# Reading the interface of a small helical binder on a LuxR family regulator

The target is a LuxR family transcriptional regulator from *Cohnella*.

Target sequence: MDTRITTPLAVKPASSAELTLEPSIYHFGVRYGMTPRERDVLRLLILYGFKNDDMAGILHIAVKTIKNHLACMMGKTRTRSSRELQALFLRFMIQQSIEKKRVSTESRPALGEWDA

Starting binder: DSLDEVLLSLFDALKNEEKPEEPLKEVREVLISMGVSEEEADEIVEQFKKDIKEIMKIREKHKNQ

Predicted starting complex, target first:
Amino acid sequence: MDTRITTPLAVKPASSAELTLEPSIYHFGVRYGMTPRERDVLRLLILYGFKNDDMAGILHIAVKTIKNHLACMMGKTRTRSSRELQALFLRFMIQQSIEKKRVSTESRPALGEWDA
Amino acid sequence: DSLDEVLLSLFDALKNEEKPEEPLKEVREVLISMGVSEEEADEIVEQFKKDIKEIMKIREKHKNQ
């Protein structure tokens, strides 16, 4: 059940893009050990590209708290900027597609072609 | 690595409201250079393009309001 997010009164239902990307955002956040609040920040950053002040207002928290969330997220992902964090998410989307293709075709599991 | 560089360029295009066609073309080329087959790369890039276009629509809409 939806327990934490009521539909925002000013916004009608989520767009198809938000629904399509939500699983990738959730899985990316879980993969890197992000907290639920950090995943909320991630969602706003990926989908809307909001500035820290805007995210703070939307989530009803201080700007300093947003900055702390971002610093922790960068630590968990080993990125050095919001720019790199978002690029890493884009890479994650591509990697998910490759993994789906490899599993779907039942090709022999290669030694992770993406493993560095 | 090359994919990371191309994806940073794609993010820059998204942020600056620039057309993403060139970075998306480069994604295909980089995937092929990494050993992804041309067929597989085309399929991956097509799915990726759709998601990127949706993000760009969302972001452009909010910036232009």

The structures and the effects of every substitution were computed from models and interface scores, not measured by experiment.

## Helix 1 and helix 3 against the target

The first mutant carried L8F + R59N, one substitution in helix 1 and one in helix 3. Grafting the pair onto the starting design was predicted to loosen its grip on the target by a wide margin, so the start was kept. Binder L8 had sat against target R83, E84 and A87. Binder R59 had lain on target Y48, with side-chain hydrogen bonds to Q86 and to the backbone of L45 and I46. The model found no trustworthy placement for the mutant, so there were no new contacts to compare, and the two effects can't be separated here.

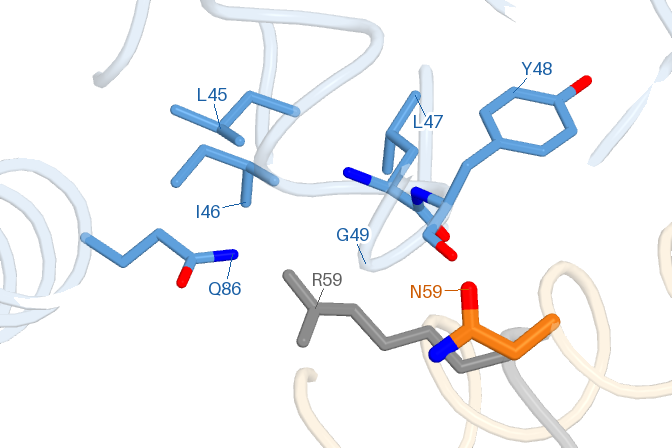
Close-up of R59N, with the old side chain in gray, the new one in orange and target residues, including I46, Y48 and Q86, in blue. Here and below, any dashes link polar atoms that lie close in one sampled model; the description keeps to bonds found in a majority of the models.

The next mutant, F11A + E40F + I55H, was made from the same starting design. For the binder carrying all three, association with the target was predicted to be strongly disfavored, and the set was dropped. F11 had covered target R83 and Q86, E40 had paired with R102 while resting on K101, and I55 had touched L21. The modelled complex lost its defined pose. The set removed an aromatic ring, an acid and a greasy side chain together, so the blame can't be assigned to any one of them.

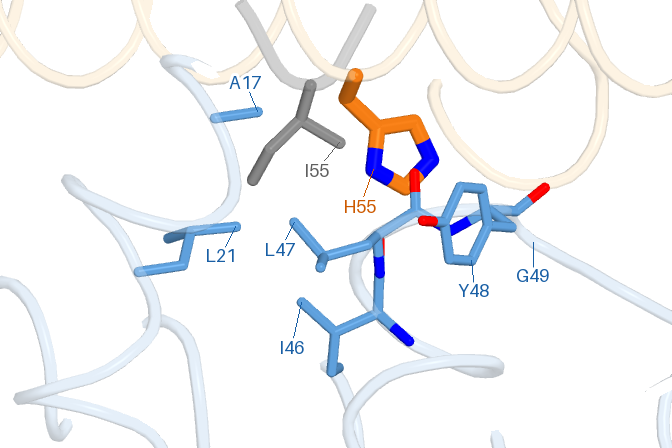
Close-up of I55H, with target residues including A17, L21 and L47.

E43M + Q47M followed, both in helix 3. What the pair did, basically, was leave predicted binding about as it was, and the best design so far stayed in place. M43 gave up the salt bridge that E43 had made with target K101 but still lay against that lysine. Q47 had no steady partner, and M47 only grazed S97. Presumably the contact M43 kept with K101 made up for the lost charge pairing.

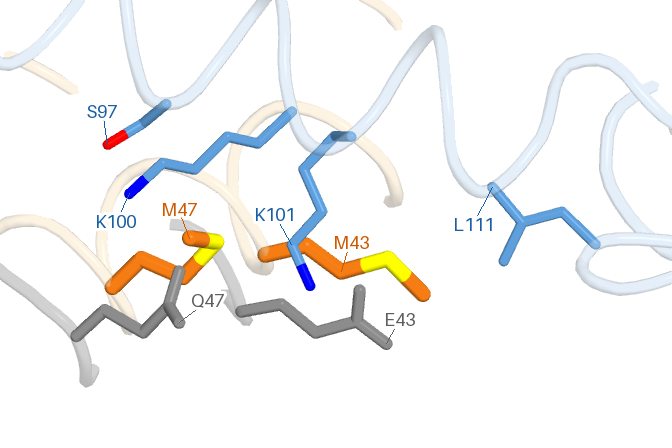
Close-up of E43M and Q47M, with target residues S97, K100, K101 and L111.

## Helix 3 around target Y48 and L90

R59Y changed a single residue in helix 3. The takeaway was that predicted binding deteriorated, and R59 was retained. Y59 still hydrogen-bonded to the backbone of target I46 and spread over L47, Y48 and G49, but it lost the bonds to Q86 and to the backbone of L45. Elsewhere, binder L8, L10 and I44 each dropped a contact, while I55 gained L47. The bulky ring may have cost more in fit than its extra contacts returned.

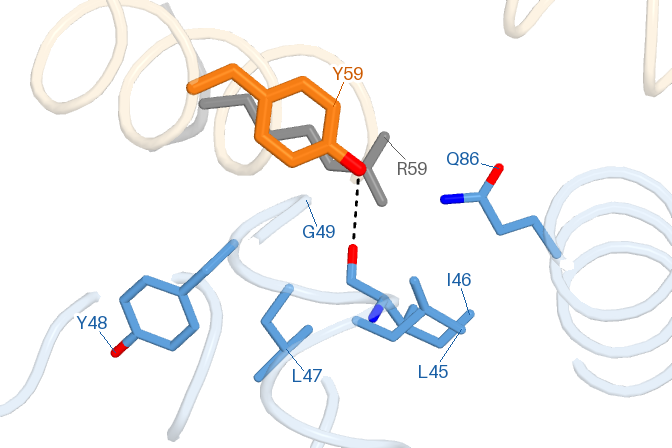
Close-up of R59Y, with target residues including I46, L47, Y48 and Q86.

F48Y + E54F came next, both facing the target from helix 3. The double mutant was predicted to bind the target much more loosely, and it was set aside. F48 had nestled among target L90, M93 and I94, and E54 had rested on A17. With no reliable pose for the mutant, the contacts don't show which substitution did the damage.

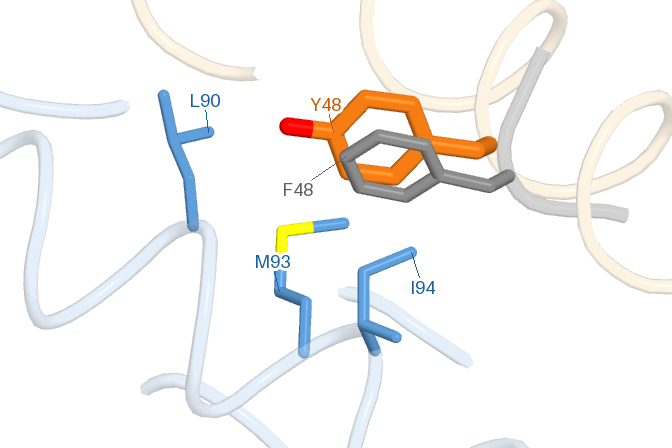
Close-up of F48Y, with target residues L90, M93 and I94.

L7A + R59K paired a helix 1 substitution with one in helix 3. Together they made the binder bind the target worse, according to the prediction, and neither was carried forward. L7 had filled the space beside target L90, R91 and I94; A7 reached only A87 and R91. K59 kept its contact with Y48 but none of the hydrogen bonds R59 had made. Both changes plausibly hurt, the alanine by being too small and the lysine by keeping a charge without its partners, but the mutant doesn't separate them.

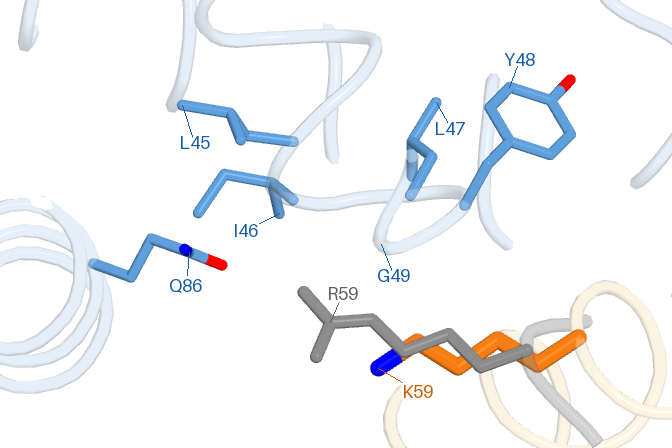
Close-up of R59K, with target residues including I46, Y48 and Q86.

R59Q put a shorter, uncharged side chain at the same position. Grafting it onto the best design so far was predicted to improve the grip on the target, and Q59 was carried forward. It kept the side-chain hydrogen bond to the backbone of target I46 and the contact with Y48, and added G49, while giving up the bonds to Q86 and to the backbone of L45. Binder L8, L10 and E40 also lost contacts, so the gain isn't a matter of contact number. One plausible reason is that a neutral amide can bond here without a charge having to be accommodated.

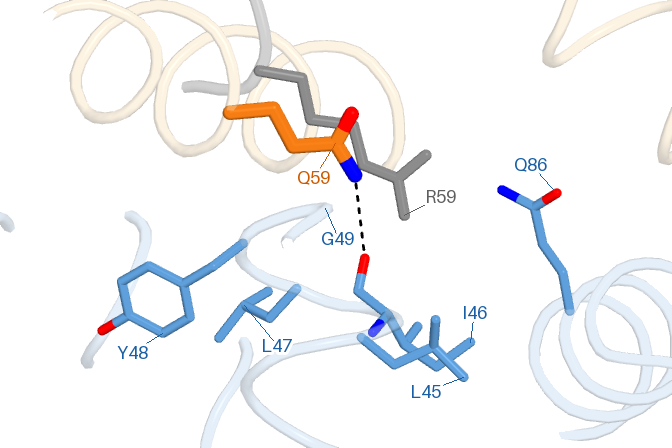
Close-up of R59Q, with target residues including I46, Y48, G49 and Q86.

Q59H was then tried on the design carrying Q59. For the binder with histidine, association with the target was predicted to be disfavored, and glutamine stayed. H59 made the same listed contacts as Q59: the backbone of target I46, Y48 and G49. The contacts therefore don't explain the loss.

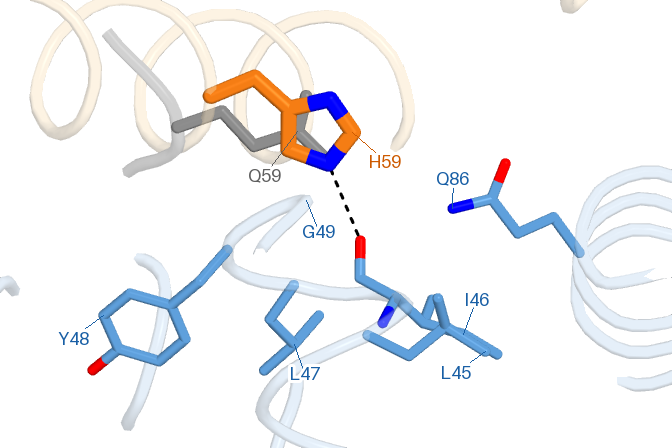
Close-up of Q59H, with target residues including I46, Y48 and G49.

F48Q + I52V altered two neighboring turns of helix 3. The takeaway was that binding improved in the prediction, and both substitutions joined the best design so far. F48 had lain on target L90, M93 and I94. Q48 kept I94 and added a side-chain hydrogen bond to the backbone of L90. Residue 52 brushed L90 before and after. The new hydrogen bond may account for the gain, though I52V came along with it and its share is unknown.

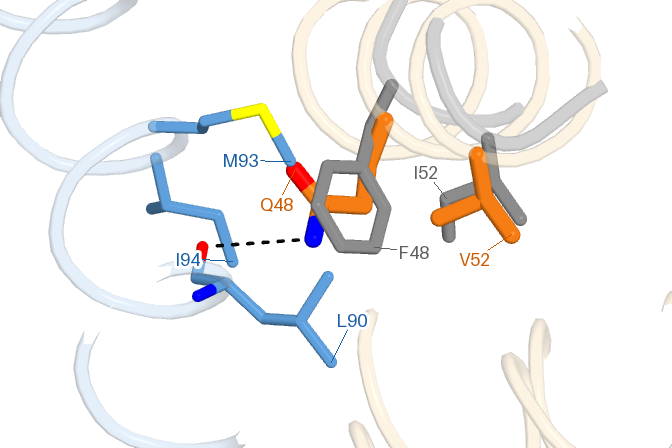
Close-up of F48Q and I52V, with target residues L90, M93 and I94.

## Both ends of the binder

L3M + E54M + H62Y touched the start of helix 1 and the far part of helix 3. The triple mutant was predicted to bind the target more tightly, and all three substitutions were kept. M3 stayed on target R91, as L3 had. M54 held A17 and L21 and added T20, a nonpolar side chain replacing an acid beside mostly nonpolar neighbors. Y62 kept Y48 and F50, and added L9 and a hydrogen bond to E18. Y62 gained the most contacts, but the three were never tested apart.

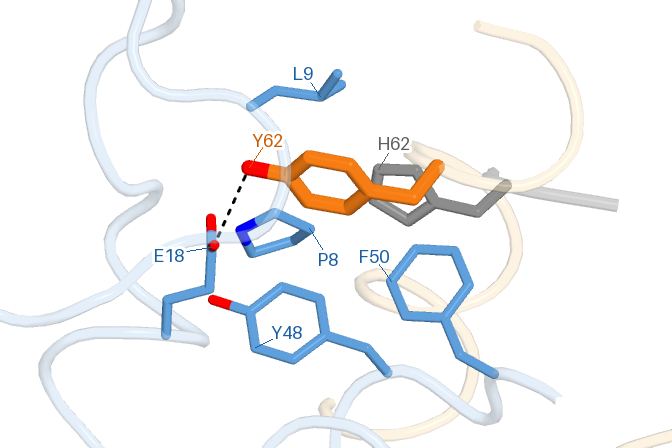
Close-up of H62Y, with target residues including L9, E18, Y48 and F50.

## Helix 1 against target R83 to I94

L7Y was a lone substitution in helix 1. What it did, basically, was sharply reduce predicted binding, and L7 was retained. Y7 touched the same target residues as L7: L90, R91 and I94. Elsewhere, binder K61 lost its side-chain hydrogen bond to the backbone of P13, and L8 let go of Q86. A larger, more polar side chain may have upset the surrounding fit, but the contacts at residue 7 itself don't show it.

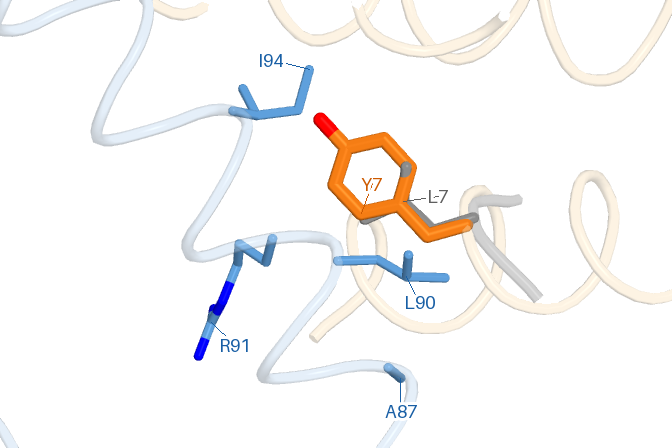
Close-up of L7Y, with target residues A87, L90, R91 and I94.

L7S + L8M + I58Y combined two helix 1 substitutions with one in helix 3. The prediction was that the trio made the binder bind the target far worse, and none was kept. S7 lost target L90 and I94, leaving A87 and R91. M8 traded Q86 for E84 while holding R83 and A87. Y58 kept A17 and Y48 but lost E18 and L47. A small, polar serine is a poor replacement for leucine beside L90 and I94, so it may have contributed, but the effects remain entangled.

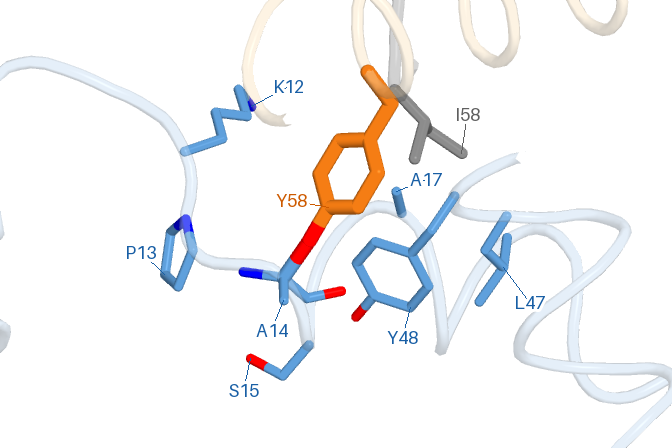
Close-up of I58Y, with target residues including P13, A17, L47 and Y48.

## Helix 3 and the basic stretch from S97 to R102

E26Q + I44F joined a helix 2 substitution to one in helix 3. Grafted onto the best design so far, the pair was predicted to leave its grip on the target essentially unchanged, and the parent was kept. Residue 26 had no steady target contact either way. F44 lost I94 but stayed on S97, I98 and K101, which probably explains the small effect: one large nonpolar side chain stood in for another.

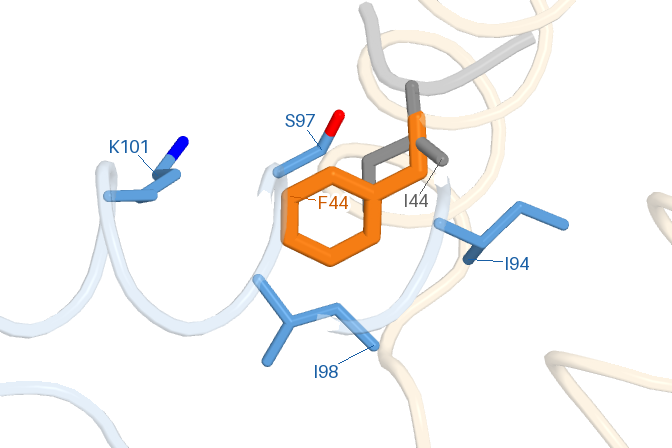
Close-up of I44F, with target residues I94, S97, I98 and K101.

E40D shortened an acid in helix 3. The binder carrying it was predicted to be on par with the best design so far, which stayed unchanged. E40 had formed a salt bridge with target R102; D40 formed one with K101 instead. Keeping the negative charge near two basic residues probably preserved the balance, even though binder M3 lost its contact with R91.

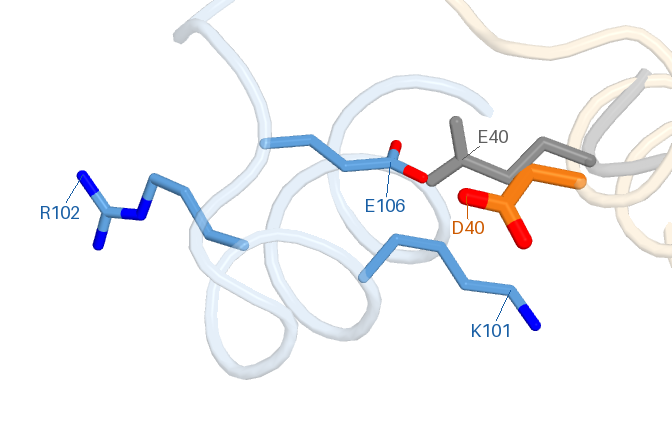
Close-up of E40D, with target residues K101, R102 and E106.

L31F + Y62K placed one substitution in helix 2 and one late in helix 3. The takeaway was that predicted binding deteriorated severely, and both were rejected. L31 had only grazed target I94, I98 and W114, whereas Y62 had covered L9, Y48 and F50 and hydrogen-bonded to E18. The mutant had no dependable pose. Lysine lacks the ring that lay against those residues, a plausible cause, but L31F can't be cleared.

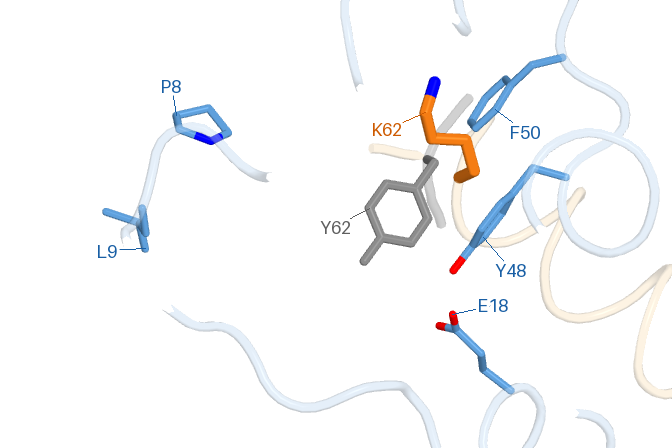
Close-up of Y62K, with target residues including L9, E18, Y48 and F50.

## The start of the chain and helix 1

D1E lengthened an acid in the loop before helix 1. It was predicted to bind the target about as well as the best design so far, and D1 was kept. D1 had made a salt bridge with target R91; E1 made no steady contact, and M3 came off R91 as well. That pairing, at the end of the chain, probably contributes little.

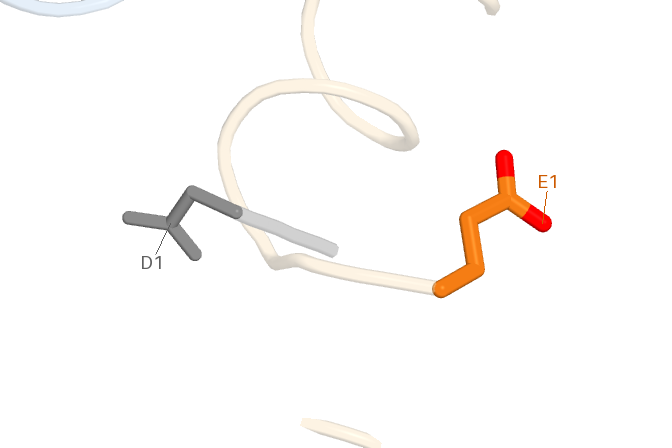
Close-up of D1E, with the old binder laid onto the new pose and no target residue close enough to be drawn.

L8F was tested alone, on the best design so far. What it did, basically, was cut predicted binding heavily, and L8 stayed. F8 still lay on target R83 and A87, exchanging Q86 for E84. So similar a contact list doesn't explain so large a loss; a ring too bulky for the site is one possibility.

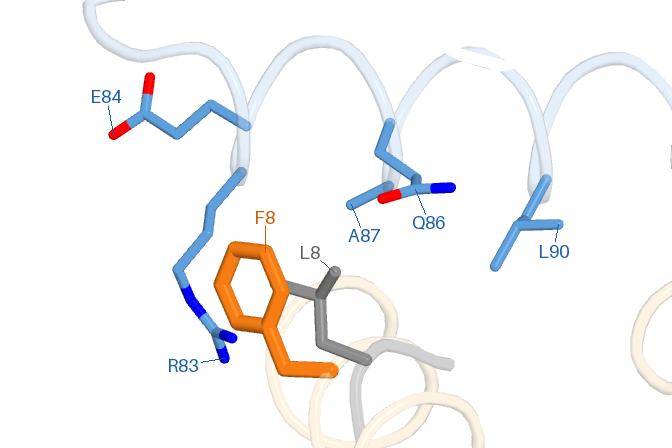
Close-up of L8F, with target residues including R83, E84, Q86 and A87.

The overall best was therefore the design that came out of L3M + E54M + H62Y, which also carries R59Q and F48Q + I52V. It was predicted to bind far better than the start.

Final binder: DSMDEVLLSLFDALKNEEKPEEPLKEVREVLISMGVSEEEADEIVEQQKKDVKMIMKIQEKYKNQ

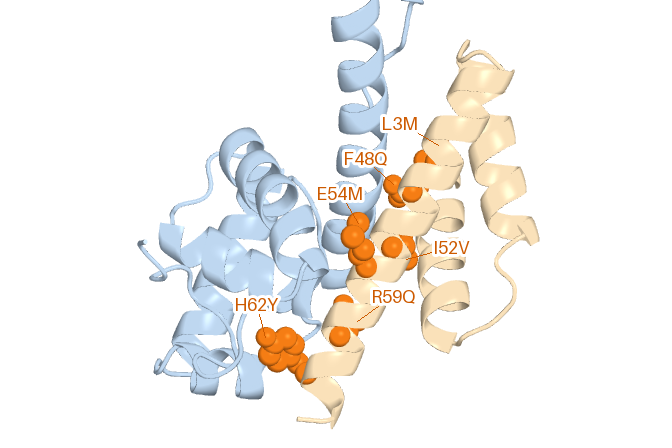
The whole final complex, with the target in pale blue, the binder in pale orange and the side chains that differ from the start as orange spheres.

## What this target wants from a binder

The predictions favor leucine at binder positions 7 and 8, facing target R83 to I94. Tyrosine at 7 and phenylalanine at 8 each failed alone despite keeping most contacts, so contact lists are a weak guide there. Smaller side chains at 7 also did badly, though only alongside other changes.

On helix 3, they favor glutamine at 59, beside Y48 and the backbone of I46. Arginine, tyrosine and histidine all ranked below it in direct comparisons, and lysine fared poorly in company. Glutamine at 48, bonding to the backbone of L90, looks favorable, with the caveat that I52V came with it. Tyrosine at 62 and methionine at 54 suit their surroundings near E18, Y48 and A17, but arrived together with L3M.

An acid at 40 suits K101 and R102, and either length served. Positions 43 and 44 tolerated the nonpolar replacements tried, and the acid at position 1 could lose its salt bridge at little predicted cost. What to avoid is bulk at 7 or 8 and, more tentatively, lysine at 59 or 62.